# A nanobody against a charged helical surface

A helical surface that mixes charged and hydrophobic side chains poses a double problem: a binder has to cover the nonpolar patches while leaving the neighboring charges with polar partners or access to water. Here that surface belonged to a dATP/dGTP diphosphohydrolase N-terminal domain-containing protein from a candidate division WWE3 bacterium, and the binder was a 120-residue nanobody. Nothing here was measured; every structure and every effect was computed.

Target sequence: MTLDDVLALKERHAETWRDQPESYWCARLMQEVGELASALVGDHEHSSDWELAQIASIALNWLELRGDIREVREAKAEDDPR

Starting nanobody: EVQLVESGGGLVQPGGSLRLSCTTSTSLSRFALMGWYRQAPGKQRELVASIFSSGYTHYADSMKGRFTISRDNARNTVFLEMNNLTTEDTAVYYCNAITRAIGYRADTYWGQGTQVTVSS

The predicted pose of the binder on its target:
Amino acid sequence: MTLDDVLALKERHAETWRDQPESYWCARLMQEVGELASALVGDHEHSSDWELAQIASIALNWLELRGDIREVREAKAEDDPR
Amino acid sequence: EVQLVESGGGLVQPGGSLRLSCTTSTSLSRFALMGWYRQAPGKQRELVASIFSSGYTHYADSMKGRFTISRDNARNTVFLEMNNLTTEDTAVYYCNAITRAIGYRADTYWGQGTQVTVSS
């Protein structure tokens, strides 16, 4: 599982759940945490990486929904002076 | 510019097998994630299987080991092998691809879909 894989999952969720309210993203996040816990105690091969990637994807999308994350598309113009 | 073309759909009897193909107009190395979705009449589209550029695969629980996703990089093709089909597998199947991200952004591409009908 690479960063590219996680960012591809982020795009997948954004497309699938674009119109959903914040509460939906919260509910999905909690669902994936539960799936991760099951994977860790239920002997799921590879599924813990899948569940972690899902969690990361949902969190990134939730930050974007709130307007709390800046994209690095124009890094030259958005370089942090601090 | 990027095109995804599904093939291999059709009519099959219950218990039968079918292999879907999705051929891309560009190298599969451009994609971080490819997958198969399906949509049955009156239902929401659902994820069937995923394959990452790393080779990691994931399947929806309802497939119960009956489906296998794979790829052939030399032919720019992703496959879905479907075994032990039932009438509940009747749907339009769609190929999906998501590019490697630049600056947290990736592009999504969809095929036009191929009909799979399981009927006796």

Numbering ran sequentially along each chain rather than by an antibody scheme. In the starting model, the binder's CDR2 lay against target M1, D5, L9 and W50. Its CDR3 ran along target D4, L7, A8, E11, R12 and E15, and framework residues also reached R12 and E15. A script chose the substitutions, and each mutant was built on and compared with the template, the best design up to that point.

## CDR3 and the target's glutamates

The first mutant, T to S at position 108, ranked better and became the template. Binder T108 had hydrogen-bonded to target E11 and packed against E15, whereas S108 hydrogen-bonded to E15. Removing the methyl group may have let the hydroxyl turn toward a better-placed carboxylate.

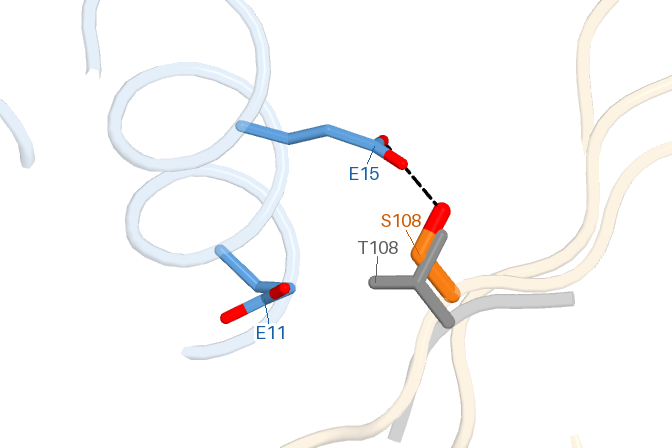
T to S at position 108 beside target E11 and E15, with the old side chain gray, the new one orange and target residues blue. The close-ups each come from a single predicted structure, whose polar contacts are dashed; some don't hold up in repeat predictions, and the text doesn't count them.

The next mutant combined F to I at position 31, S to L at 53, Y to I at 104 and D to S at 107. The predicted effect was positive, and all four were carried forward. Binder residue 104 moved from target L7 to I69, and S107 grazed E11. Residue 31 still had no lasting contact, residue 53 still only brushed target D5, and binder L33 lost target L9. Removing an aspartate near an acidic surface could have contributed, but no substitution could be credited individually.

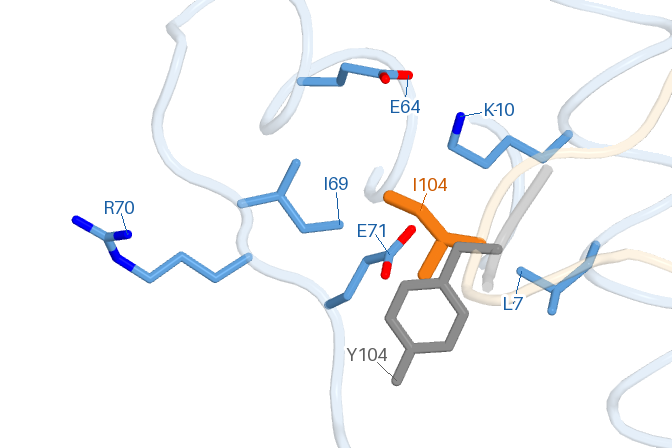
Y to I at position 104, with target L7, K10, E64, I69, R70 and E71.

S to Y at position 108 was disfavored by the calculation. The ring packed against target E11, R12 and E15, but the serine's hydrogen bond to E15 disappeared, as did the contact of binder F52 with target M1. Broader packing apparently did not make up for a short polar link at this highly charged spot.

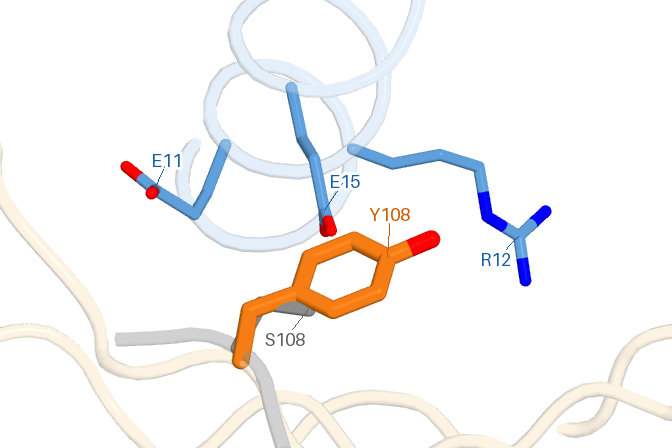
S to Y at position 108, with target E11, R12 and E15.

With R to Y at position 105, the ranking stayed about level, so the template kept its arginine. R105 had formed a salt bridge with target E64 while lying close to the like charge of K10. The tyrosine hydrogen-bonded to E64 and packed on E64 and E71, and binder I104 picked up target L7. Giving up both an attraction and a repulsion may have been an even trade.

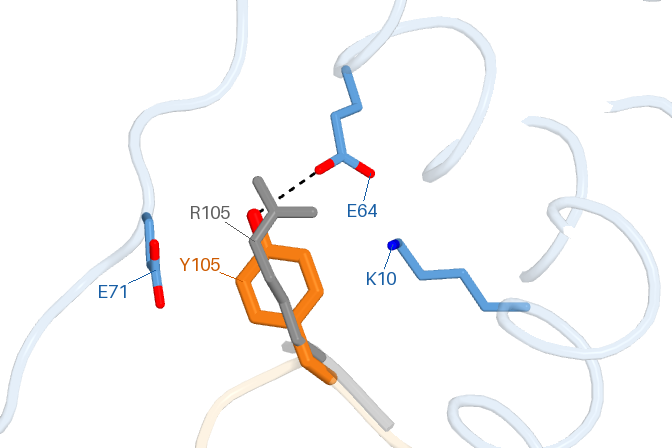
R to Y at position 105, with target K10, E64 and E71.

A mutant carrying A to L at position 32, I to Q at 104, S to Y at 107 and S to K at 108 ranked worse and was dropped. The binder shifted on the target, with L32 resting on target A8 instead of D4. Neither Q104 nor Y107 found a steady partner, and K108 traded the hydrogen bond to E15 for one to the E11 backbone. Binder F52 lost target M1 and L9, and binder I98 lost A8. The added bulk may have unseated the interface, though no single cause was isolated.

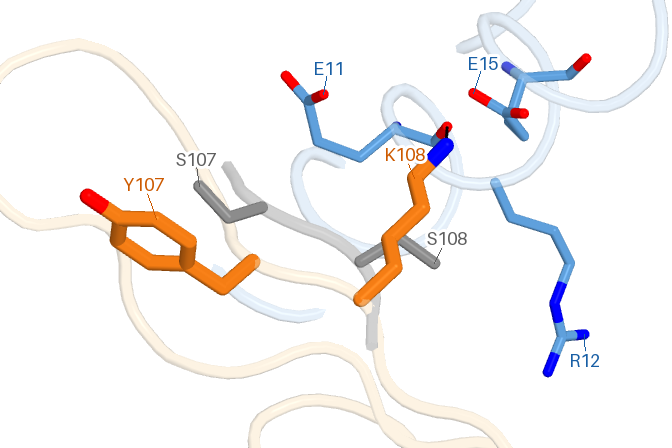
S to K at position 108 and S to Y at 107, with target E11, R12 and E15.

## CDR2 and the flanks of CDR3

F to P at position 52, R to S at 105, A to P at 106 and S to E at 108 were together predicted to diminish binding severely. No reliable pose emerged, so only the old contacts could be read. Binder F52 had covered target M1, D5, L9 and W50, R105 had paired with E64, A106 had rested on E11, and S108 had bonded to E15. Prolines restrict the backbone, and a glutamate at 108 would face acidic residues; either could have contributed.

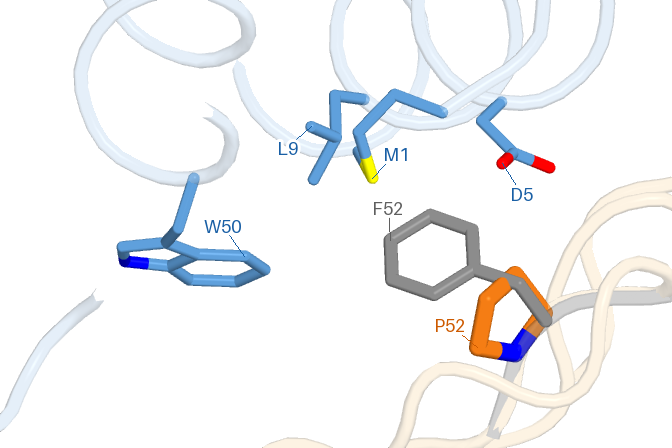
F to P at position 52, with the mutant laid onto the template's pose and target M1, D5, L9 and W50 drawn.

G to E at position 103 was expected to hurt. The glycine had only skimmed target L7, whereas the glutamate made a salt bridge with target R73, and binder R100 stopped packing on target D4. An exposed ion pair often gains little over hydration, and replacing glycine may have restricted the loop's shape.

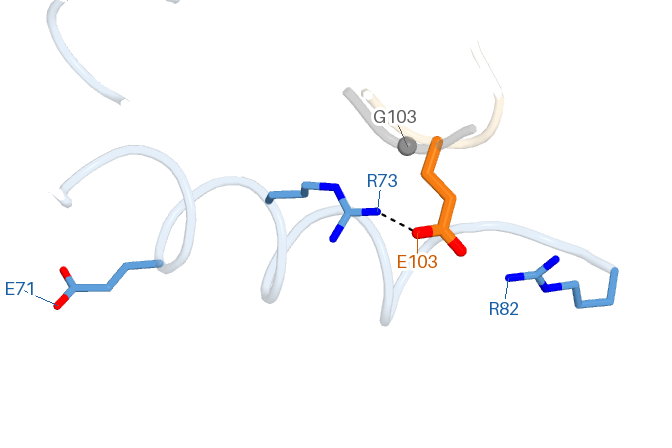
G to E at position 103, with target E71, R73 and R82.

H to N at position 58 made no real difference to the ranking, and histidine stayed. Binder H58 had both packed on and hydrogen-bonded to target W50. The asparagine kept the packing and moved its hydrogen bond to target H46, while binder F52 lost target M1. One polar partner seemed able to stand in for the other.

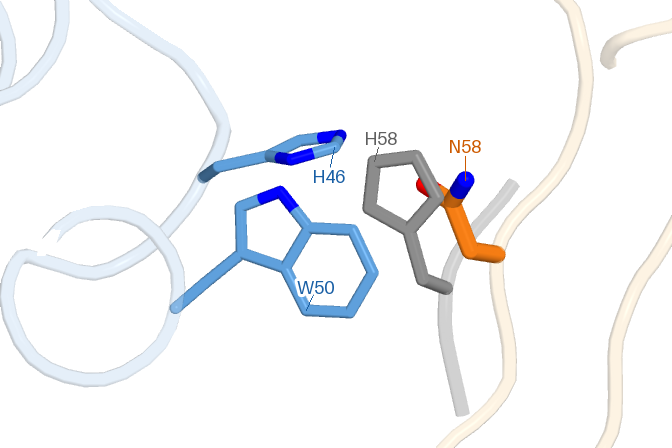
H to N at position 58, with target H46 and W50.

The calculation was similarly indifferent to F to L at position 52, which was not kept. Leucine still lay against target M1, D5 and W50. It no longer reached L9, but binder L33 took over that contact. This patch appeared to accept a sizeable hydrophobic group without requiring an aromatic ring.

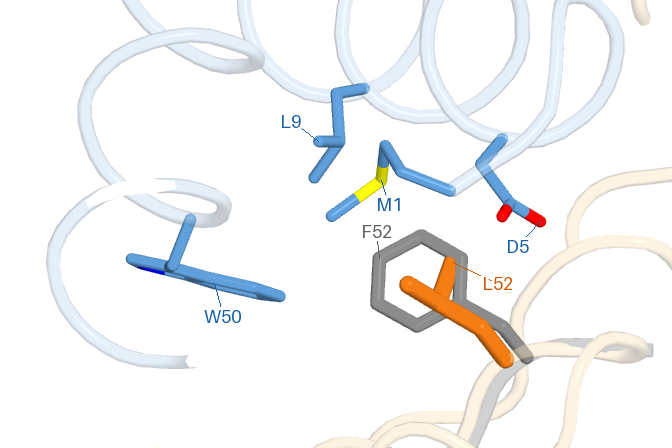
F to L at position 52, with target M1, D5, L9 and W50.

Combining S to K at position 54, I to Y at 104, R to P at 105 and S to D at 108 had a strongly negative predicted effect. The mutant could not be placed on the target with confidence. In the template, binder S54 and S108 had hydrogen-bonded to target D5 and E15, I104 had touched I69, and R105 had paired with E64. Charge repulsion at 108, a stiffened CDR3 and crowding at 54 were all possible causes, and they could not be separated.

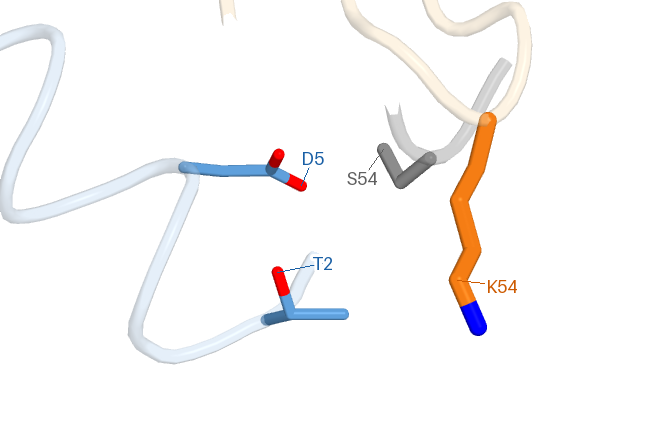
S to K at position 54, with target T2 and D5.

The mutant with F to D at position 52, Y to E at 56, I to Y at 98 and I to Y at 104 ranked far worse. Binder residues 52 and 56 had jointly covered target M1 and W50; now D52 sat against the like charge of target D5, and E56 had no stable contact. Binder Y98 kept the isoleucine's partners and added a hydrogen bond to target E15, while Y104 rested on L7. Binder W110 lost E15, and S54 switched its hydrogen bond from D5 to the M1 backbone. Placing acids over a largely nonpolar patch was a plausible cause, though it was not tested alone.

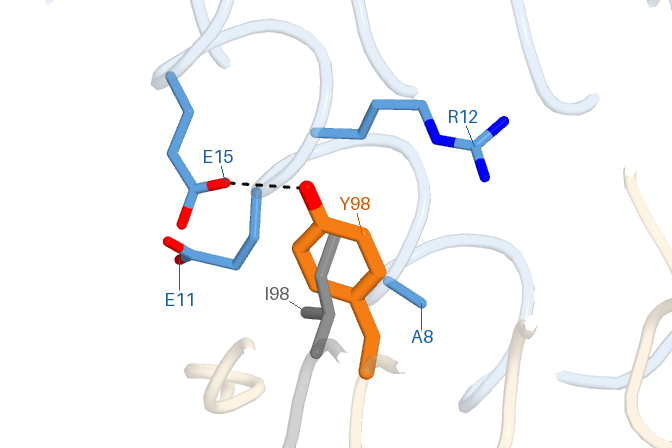
I to Y at position 98, with target A8, E11, R12 and E15.

## Around R12 and the rim of the site

G to N at position 35 was predicted to leave binding essentially unchanged, and glycine was retained. The glycine had scarcely reached target R12, whereas the asparagine packed on it and made a hydrogen bond. Binder Y37, however, lost its own hydrogen bond to R12, so the arginine seemed merely to have changed partners.

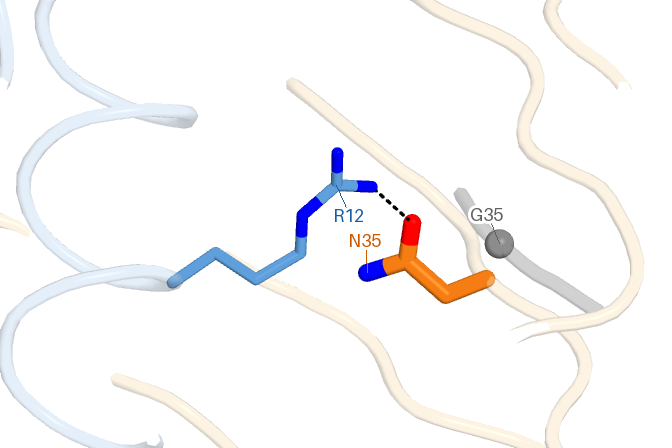
G to N at position 35, with target R12.

For A to R at position 106, the predicted effect was negative. The alanine had packed on target E11. The arginine did not pair with that glutamate and instead ended up near target R18, another positive charge. Binder A32 and R100 also lost their packing on target D4, and I98 lost A8. Repulsion and poorer seating probably both played a part.

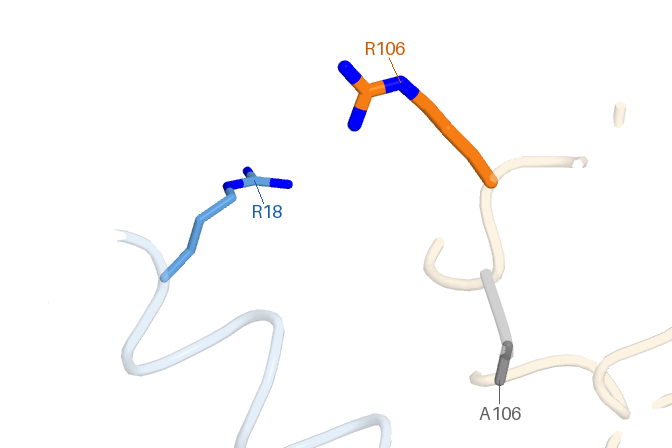
A to R at position 106, with the template laid onto the mutant's pose and target R18 drawn.

L to G at position 53 ranked about the same, and leucine remained. Either residue made only glancing contact with target D5, which suggested that this side chain contributed little in this template.

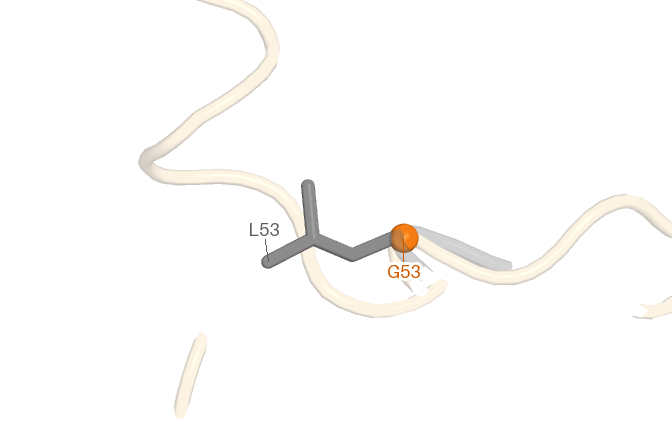
L to G at position 53, with no target residue close enough to be drawn.

I to L at position 104 was neither favored nor disfavored, and it was not adopted. Leucine kept the packing on target I69 and added E71, a small adjustment between side chains of equal size and similar chemistry.

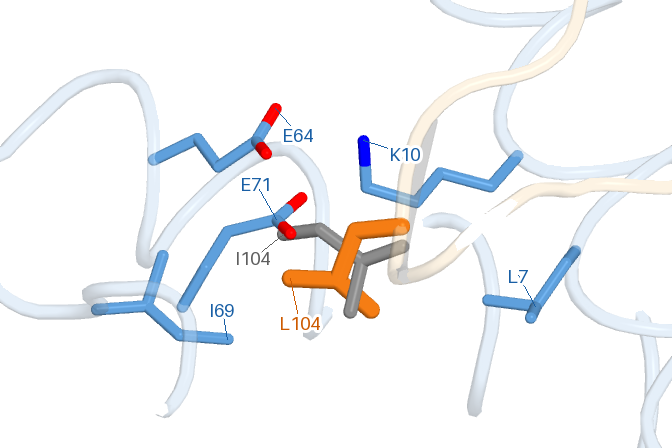
I to L at position 104, with target L7, K10, E64, I69 and E71.

I to R at position 104 also left the ranking level and the template unchanged. The arginine gave up target I69 without finding another partner, and binder A32 and R100 stopped packing on target D4. These losses did not account for the neutral result, but they implied that packing at 104 was dispensable.

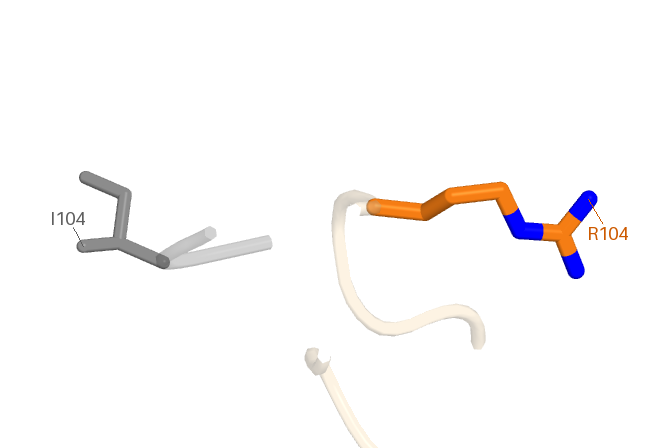
I to R at position 104, with the template laid onto the mutant's pose and no target residue close enough to be drawn.

## The helix face around A8

I to A at position 98 was expected to hurt badly. Isoleucine had spanned target A8, E11 and R12, but alanine reached only A8, and the contact that binder L33 regained with target L9 did not compensate. The long side chains of glutamate and arginine have nonpolar stems, and the shorter residue probably left a gap against them.

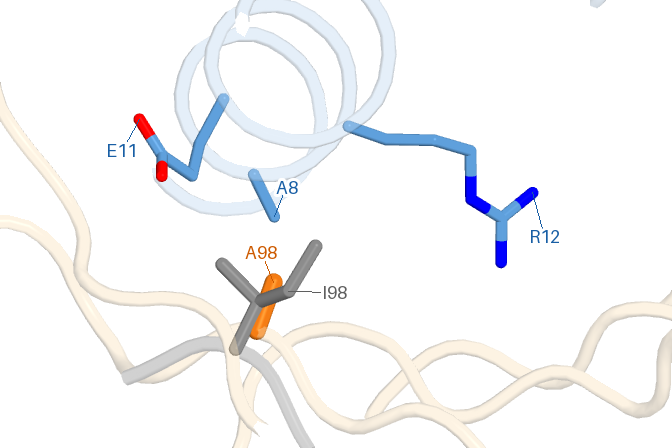
I to A at position 98, with target A8, E11 and R12.

A to G at position 32 was predicted to boost binding, and this mutant became the template. The alanine had packed on target D4, whereas glycine only brushed D5 and A8. The gains lay elsewhere: binder L53 packed on D4, and the backbones of binder S54 and I104 hydrogen-bonded to target D5 and E71, respectively. Losing the methyl group may have let the loops settle more closely around the helix.

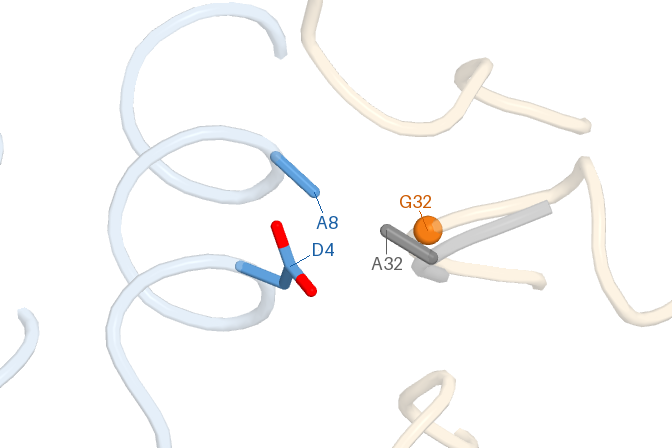
A to G at position 32, with target D4 and A8.

I to E at position 98 ranked far worse than the new template and was discarded. The glutamate packed only on target R12, without a salt bridge, and the binder slid to a different pose. Binder L53 and R100 lost their packing on target D4, and the S54 backbone lost its bond to D5. A carboxylate beside target E11 probably paid for both repulsion and partial burial, while no longer covering A8.

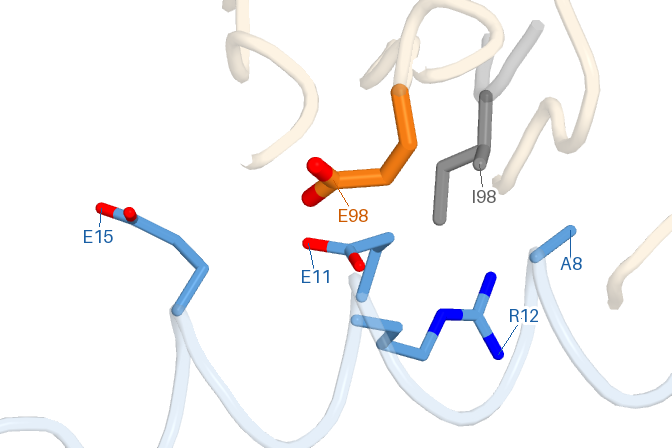
I to E at position 98, with target A8, E11, R12 and E15.

## The whole interface

The best design was the mutant with glycine at position 32. It carried I31, G32, L53, I104, S107 and S108, and it ranked far better than the starting nanobody, although its predicted interface was only moderately confident.

Final sequence: EVQLVESGGGLVQPGGSLRLSCTTSTSLSRIGLMGWYRQAPGKQRELVASIFLSGYTHYADSMKGRFTISRDNARNTVFLEMNNLTTEDTAVYYCNAITRAIGIRASSYWGQGTQVTVSS

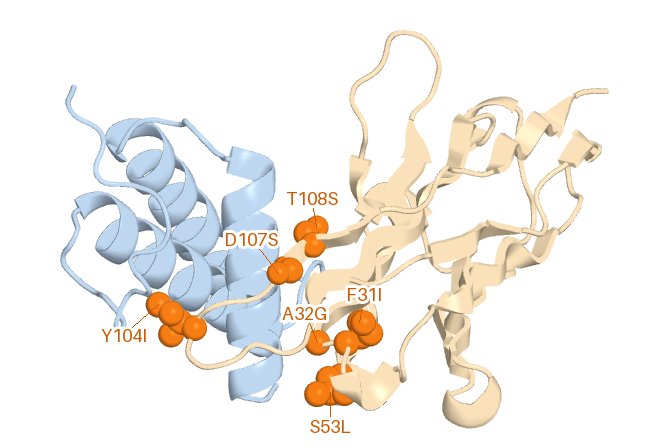
The final complex, with the target pale blue, the binder pale orange and side chains that differ from the start as orange spheres.

The predictions favored a hydrophobic side chain at binder position 98, large enough to span target A8, E11 and R12; both alanine and glutamate were heavily penalized there. The other main nonpolar contact joined binder F52 and Y56 to target M1 and W50, with leucine an acceptable substitute at 52.

Polar groups surrounded this packing in the final model. Binder Y37 and S50 hydrogen-bonded to target R12, S54 to D5, H58 to W50, and S108 and W110 to E15, while R100 and R105 formed salt bridges with D4 and E71. Small residues were preferred close to the helix: glycine over alanine at 32, alanine over arginine at 106, and serine over threonine or tyrosine at 108. Glycine also outranked glutamate at 103, whereas positions 35, 53, 58, 104 and 105 tolerated the single substitutions tried.

The calculations argued against shrinking the side chain at 98, enlarging those at 106 and 108, or placing a charge beside a like charge on the target. Prolines in the binding loops and acids at 52, 56 or 108 also looked risky, although they appeared only in combined mutants.